# Shaping a nanobody against a peptidase C39-like domain

The target is a peptidase C39-like domain-containing protein from Pseudomonadota: MRYDVPLIAQTTGMGCWAASIAMILGWKNQASFDPSLIAANPGGTNYVPSLTNGLDPNDRYILQRNGFAVEEPACYTPSAITALVDHYGPLWLAGLVPLSGVAHPVPHIRVVTGFEGGQVYINDPWPVHSGSRYTRSFQTIFVGQMETLGATELSQPAPIYLAHLATSSAFG

The starting binder is a 116-residue nanobody: EVKLVESGGGLVQPGGSLRLSCAASGSLSDFFSVGWYRQTPGKQRDLVADIVAFSYIVYGDSVKGRFTISRDNTKNTVYLQMNSLKPEDTAVYYCYGFSDDQKKYWGQGTQVTVSS

Here is the predicted structure of the unmutated complex.
């Protein structure tokens, strides 16, 4: 299954998680979303999309309040990813990712817009203000990047690697 | 334009310690990553330490466990605490920044010499 997800770039170096939420919400609601508003604390005035360095409890709360369900960390099979994409739509995905212009892989959030024929379709909020679209193999995205990040996670109160809208995407 | 200015280099005995500082003329929050590289004559600059996205830290293999990078956003300063220094740590140490708009920034360098 492949979805036509609007590409929304991150607006700061730390805004990949918020831009990825915005892409999925924009797809579901056929509307434009501002990553900086998604990054705002529910009771606060924090406007900076770079609020967190990945996966802390505030990220989980912000995901859930935007209608996302968080999947438990696992070594997913291709058939499991097919089932998630087909049932829930695009995926919010963390990984240890080589970014253009950066000297080493880093924790980074992207959107899986589809999984078809062994190819993972990606909307990436990086580079800042541009974003990018590409395809990679299942092995690269899930084994090489998501599972690698999971292996380097040591002390996380609520690790988040995979999330999606909690409601079925049966009608797109 | 942001400038990066190093300080704290000098001569130190083997086993000694130094703390390098890198002051930014602009906001450190505009950097996707900030860190330290070092260079010996005739070689390319080697990664010493890098902070990405405020909290993801990478060290070069030869300095792990001896060097600690940190940042203080209120002072717009990045620090490198260097402990258990060895003669092979002798180099020019450069502060490095990579901005959100993908520009690379280098300080002027500060000499660290480890010699008995």
């Amino acid at each position: 299954m492949r979805y036509d997800v609007p590409l929304i770039a991150q607006t700061t170096g730390m805004g990949c998680w918020a831009a990825s939420i915005a892409m999925i919400l924009g797809w579901k609601n056929q509307a434009s979303f501002d990553p900086s508003l998604i990054a705002a604390n529910p009771g606060g005035t924090n406007y900076v999309p770079s609020l967190t360095n990945g996966l802390d409890p505030n990220d989980r709360y912000i995901l859930q309040r935007n209608g996302f369900a968080v999947e438990e960390p696992a070594c997913y099979t291709p058939s499991a990813i097919t089932a998630l994409v087909d049932h829930y739509g695009p995926l919010w995905l963390a990984g240890l990712v080589p970014l253009s212009g950066v000297a080493h892989p880093v924790p980074h959030i992207r959107v899986v817009t589809g999984f078809e024929g062994g190819q993972v379709y990606i909307n990436d909020p990086w580079p800042v203000h541009s974003g990018s679209r590409y395809t990679r193999s299942f092995q690269t995205i899930f084994v090489g990047q998501m599972e690698t990040l999971g292996a380097t996670e040591l002390s996380q109160p609520a690790p988040i690697y995979l999330a999606h809208l909690a409601t079925s995407s049966a009608f797109g | 334009e942001v400038k990066l200015v190093e300080s704290g280099g000098g001569l130190v005995q083997p086993g000694g310690s130094l703390r390098l500082s890198c002051a930014a003329s602009g906001s450190l929050s505009d950097f996707f990553s900030v860190g330290w590289y070092r260079q010996t004559p005739g070689k390319q600059r080697d990664l010493v330490a890098d902070i990405v996205a405020f909290s993801y830290i990478v060290y070069g293999d030869s300095v792990k466990g001896r060097f600690t990078i940190s940042r203080d956003n209120t002072k717009n300063t990045v620090y490198l605490q260097m402990n258990s220094l060895k003669p092979e740590d002798t180099a020019v140490y450069y502060c490095y920044g990579f901005s959100d708009d993908q520009k690379k920034y280098w300080g002027q360098g500060t000499q660290v010499t480890v010699s008995s």

The site takes in the target's T12–M14 loop, the stretch from L96 to P107, and the loop bearing W126 and P127. Residues are numbered sequentially along each chain, not by an antibody scheme. Nothing here was tested at the bench: structures and binding effects are all predictions. Each round modifies the incumbent, the best design so far.

## CDR3 beside the target's W126

What does Q102E do to a glutamine resting on the target's W126 and P127?

Predicted affinity falls. The glutamate keeps P127 but leaves W126, perhaps because a negative charge sits poorly beside an indole ring.

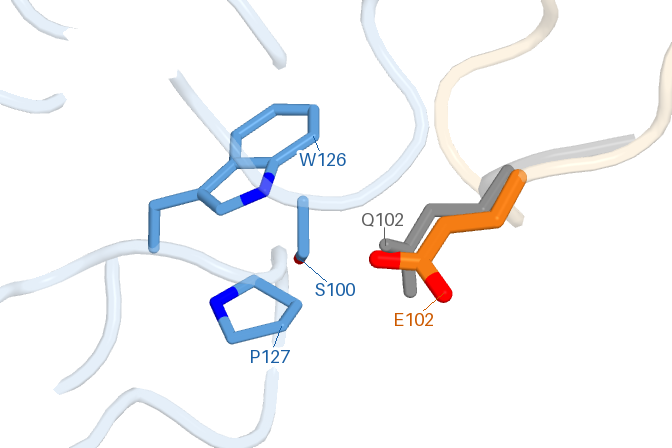
Q102E near target S100, W126 and P127, with the old side chain gray, the new one orange and target residues blue. Here and below, any dashes link polar atoms that lie close in one sampled model; some don't hold up in repeat predictions, and the text doesn't count them.

How does Q102T fare against the same two target residues?

It is predicted to be damaging. Threonine touches W126 but not P127, and binder F32 loses W126. The shorter, branched side chain probably cannot span this surface, so Q102 stays.

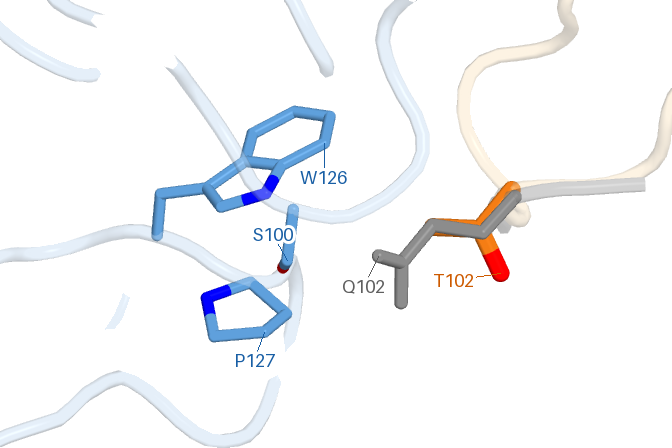
Q102T beside target S100, W126 and P127.

## CDR2, CDR1 and the target's loops

What follows from D50W and S55R, where D50 hydrogen-bonds to target H104 and S55 grazes target N53?

Predicted affinity falls steeply, and no reliable binding arrangement emerges. Tryptophan lacks the carboxylate that suits a histidine partner, and both substitutions add bulk, so either could be responsible.

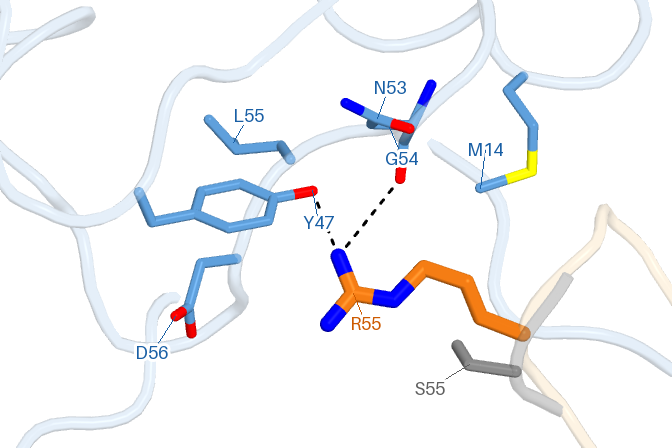
S55R near target M14, Y47 and N53–D56.

What about F32Y with S55G, given that F32 lies against the target's G13, L99, V102 and W126, while S55 only brushes its N53?

The pair is predicted to be advantageous and becomes the incumbent. Y32 holds G13, V102 and W126 and trades L99 for V106, while G55 makes no lasting contact. Tyrosine preserves aromatic packing and glycine may relax the CDR2 turn, but their contributions cannot be separated.

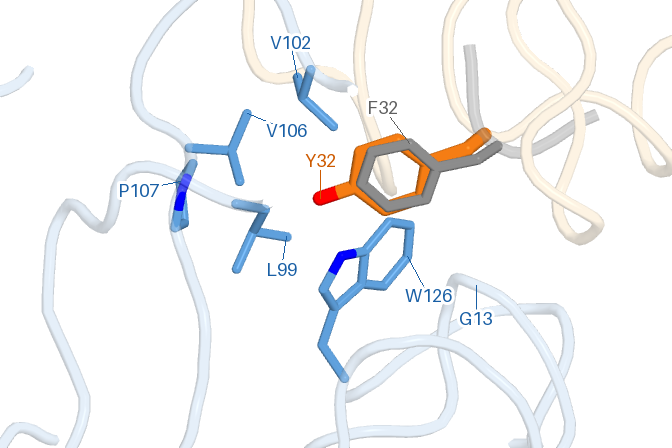
F32Y among target G13, L99, V102, V106, P107 and W126.

How do Y32M and Q102E compare, when Y32 touches the target's G13, V102, V106 and W126, and Q102 now skims its W126 and P127?

Modelled affinity drops sharply, leaving no dependable structure. Methionine may be a poor stand-in for a flat ring wedged between loops, although Q102E is already unfavorable alone.

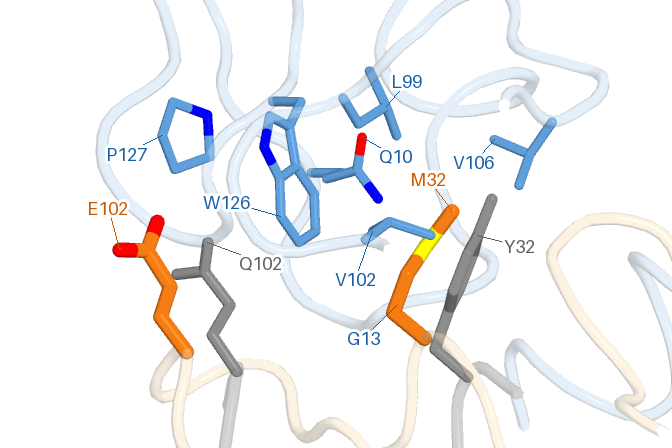
Y32M and Q102E with target Q10, G13, L99, V102, V106, W126 and P127.

## The CDR2 and CDR3 faces

What happens with Y56H and F98Y, where Y56 covers target L96, P107 and T152, and F98 meets target G101, V102 and W126?

The combination is predicted to be very damaging, and its placement is uncertain. Both substitutions bring more polar rings to largely nonpolar patches, a plausible cost at either position.

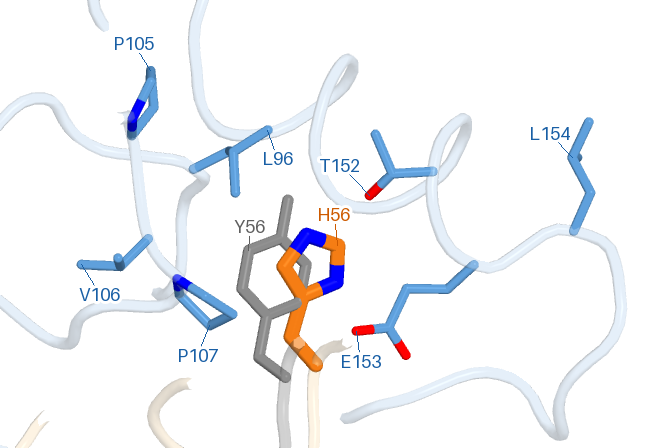
Y56H near target L96, P105–P107 and T152–L154.

What comes of S99G and D100Y, given that S99 has no regular partner, while D100 touches target T12 and hydrogen-bonds to the backbone of target G13?

Predicted affinity falls a long way. Y100 still bonds to G13 and lies against G13 and V128 instead of T12, while G99 stays out of contact. Binder Y32 gains target L99, Y56 gains H104 and V106, and V52 loses V106. These contacts do not explain the decline, though glycine might loosen CDR3.

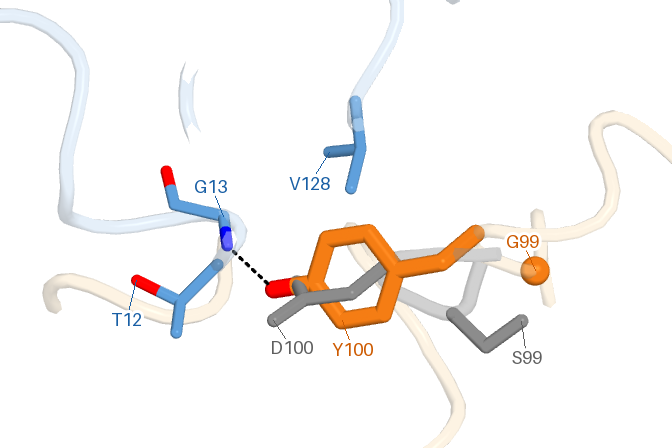
D100Y and S99G near target T12, G13 and V128.

How does the design respond to D50S and F98H, which replace the partner of target H104 and the ring against target G101, V102 and W126?

Computed affinity falls heavily, with no trustworthy complex to inspect. Serine may be too short to reach H104, and histidine too polar for the V102 patch.

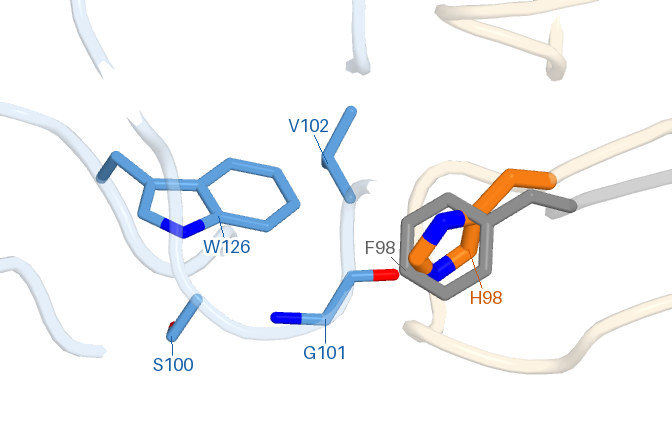
F98H beside target S100–V102 and W126.

What does F54G do, removing a ring that contacts the target's M14 and L154?

Predicted affinity rises, and this design takes over as the incumbent. G54 only grazes M14 and N53, but binder Y32 and V52 now reach M14, and Y56 replaces V52 against target V106. Shedding the ring may let neighboring residues settle around the methionine.

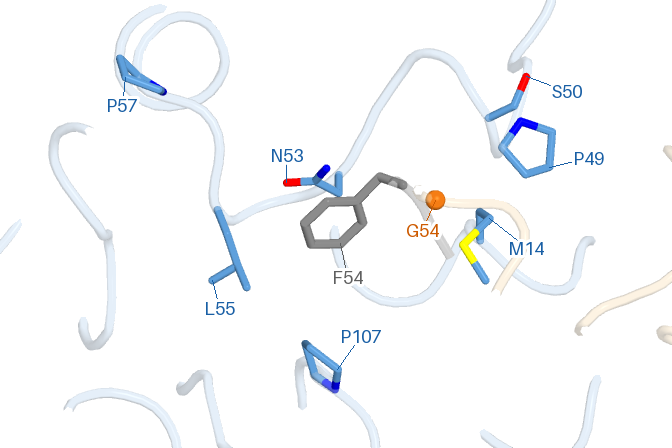
F54G near target M14, P49, S50, N53, L55, P57 and P107.

Where do Y32G and Y56H lead, with Y32 touching target G13, M14, V102, V106 and W126, and Y56 touching target L96, V106 and P107?

They are predicted to be severely damaging, and the binder finds no convincing position. Deleting one ring and shrinking the other probably strips away much of the nonpolar contact surface.

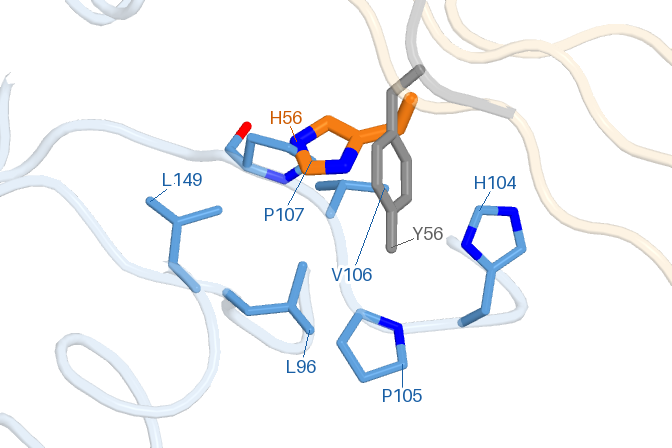
Y56H overlaid near target L96, H104–P107 and L149.

And D50H with F98Y, when D50 both bonds to and leans on target H104, and F98 adjoins target G101, V102 and W126?

Predicted affinity plunges, again without a credible arrangement. Histidine removes the negative charge beside H104, and tyrosine adds a hydroxyl that may be hard to accommodate. Neither is tested alone.

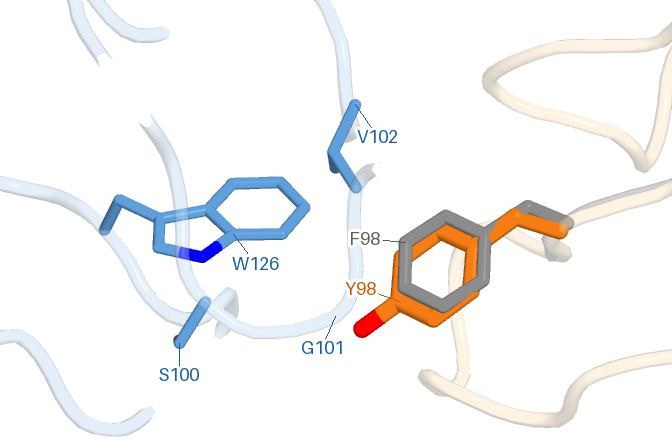
F98Y beside target S100–V102 and W126.

What is the effect of G54R, where glycine lightly touches the target's M14 and N53?

Modelled affinity falls. Arginine contacts M14 itself, but binder Y32 loses M14 and V106, and V52 moves from M14 back to V106. Like phenylalanine, it may keep its neighbors from closing in, so G54 stays.

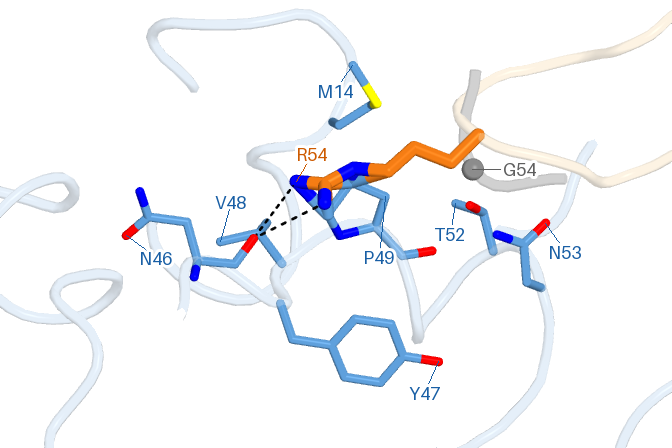
G54R near target M14, N46–P49, T52 and N53.

Does Y96L matter, at a binder position with no persistent target contact?

It is predicted to be tolerated, with essentially no change. Leucine does not engage the target either, which probably explains the indifference. The incumbent keeps Y96.

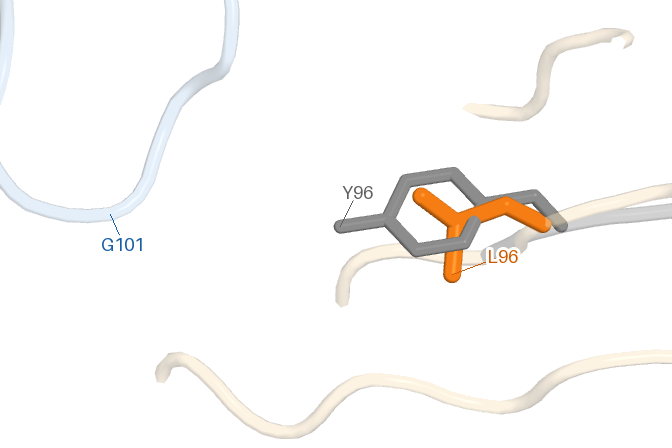
Binder Y96L near target G101.

What results from Y56D and Q102M, replacing the ring on target L96, V106 and P107 and the glutamine on target W126?

Predicted affinity falls sharply, and the binder docks differently, with D56 brushing target Q64 and M102 against target L25. A carboxylate is a poor match for the original nonpolar patch, though Q102M may contribute too.

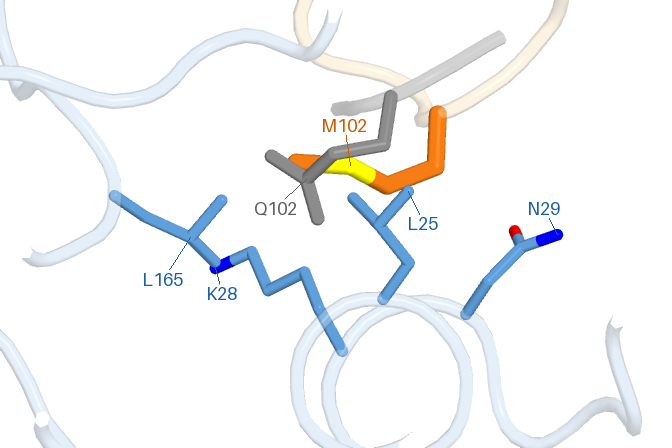
Q102M overlaid near target L25, K28, N29 and L165.

## Around the target's G13, V102 and H104

How do D50K and D100M fare, replacing aspartates that hydrogen-bond to target H104 and the backbone of target G13?

The pair is predicted to be highly damaging, and no reliable complex forms in the model. Lysine reverses the charge beside H104, and methionine offers the G13 backbone no strong side-chain partner. Either could account for the result.

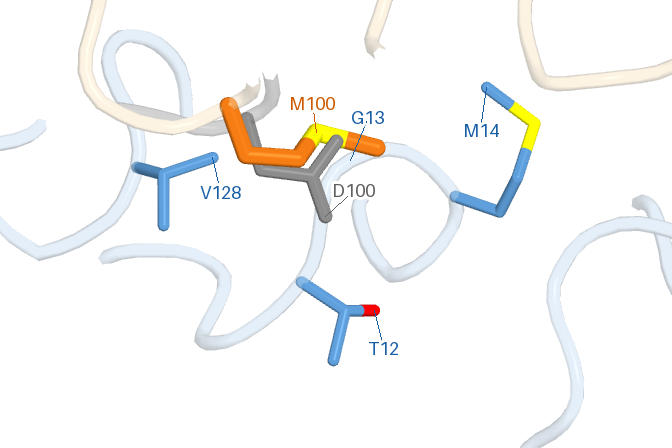
D100M overlaid near target T12–M14 and V128.

What do V58Y and F98L bring, where V58 touches target H104 and F98 touches target G101, V102 and W126?

Predicted affinity rises, and both substitutions are kept. Y58 stays against H104, now joined by binder L47 and Y56, while L98 touches only V102. Binder Y32 and Y56 lose V106, and V52 loses M14. Fuller enclosure of the histidine may outweigh those losses, and leucine keeps position 98 nonpolar, but neither substitution can claim the gain alone.

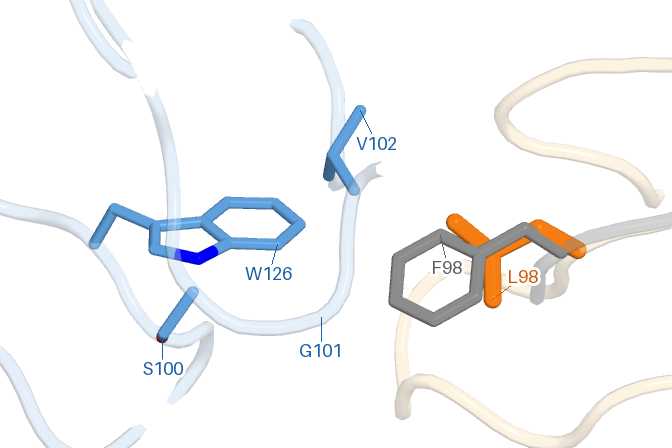
F98L beside target S100–V102 and W126.

## What the target wants

The best design overall carries F32Y, F54G, S55G, V58Y and F98L: EVKLVESGGGLVQPGGSLRLSCAASGSLSDFYSVGWYRQTPGKQRDLVADIVAGGYIYYGDSVKGRFTISRDNTKNTVYLQMNSLKPEDTAVYYCYGLSDDQKKYWGQGTQVTVSS

Its predicted affinity is far above that of the starting nanobody, and its interface is modelled with confidence.

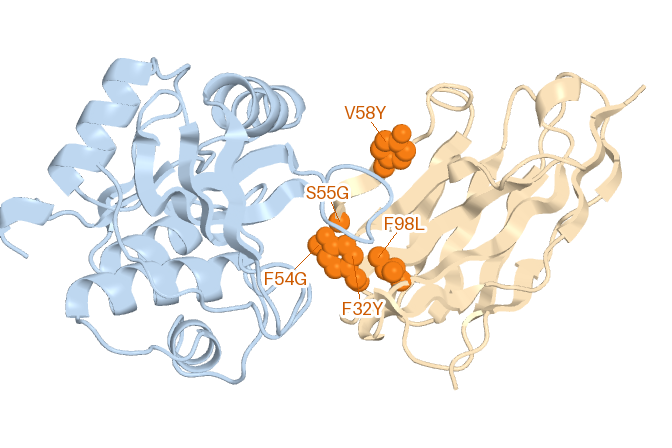
The whole final complex, target pale blue and binder pale orange, with side chains that differ from the start as orange spheres.

The predictions favor surrounding target H104 with a hydrogen-bonding aspartate at binder position 50 and packing from L47, Y56 and Y58. They favor aromatic rings at binder positions 32 and 56: Y32 bridges target G13, M14, V102 and W126, and Y56 also covers target L96 and P107. Binder position 98 appears to need a nonpolar side chain against target V102. Binder D100 bonds to the target's G13 backbone, Q102 rests on its W126, and the small A53 meets its M14 beside the glycines at 54 and 55.

The clearest things to avoid, each seen in single substitutions, are a bulky residue at binder position 54 and glutamate or threonine at 102. The predictions also disfavor replacing either aspartate, giving up the ring at 32, using histidine or aspartate at 56, or placing a polar ring at 98. Those warnings are less certain, because each comes from paired substitutions.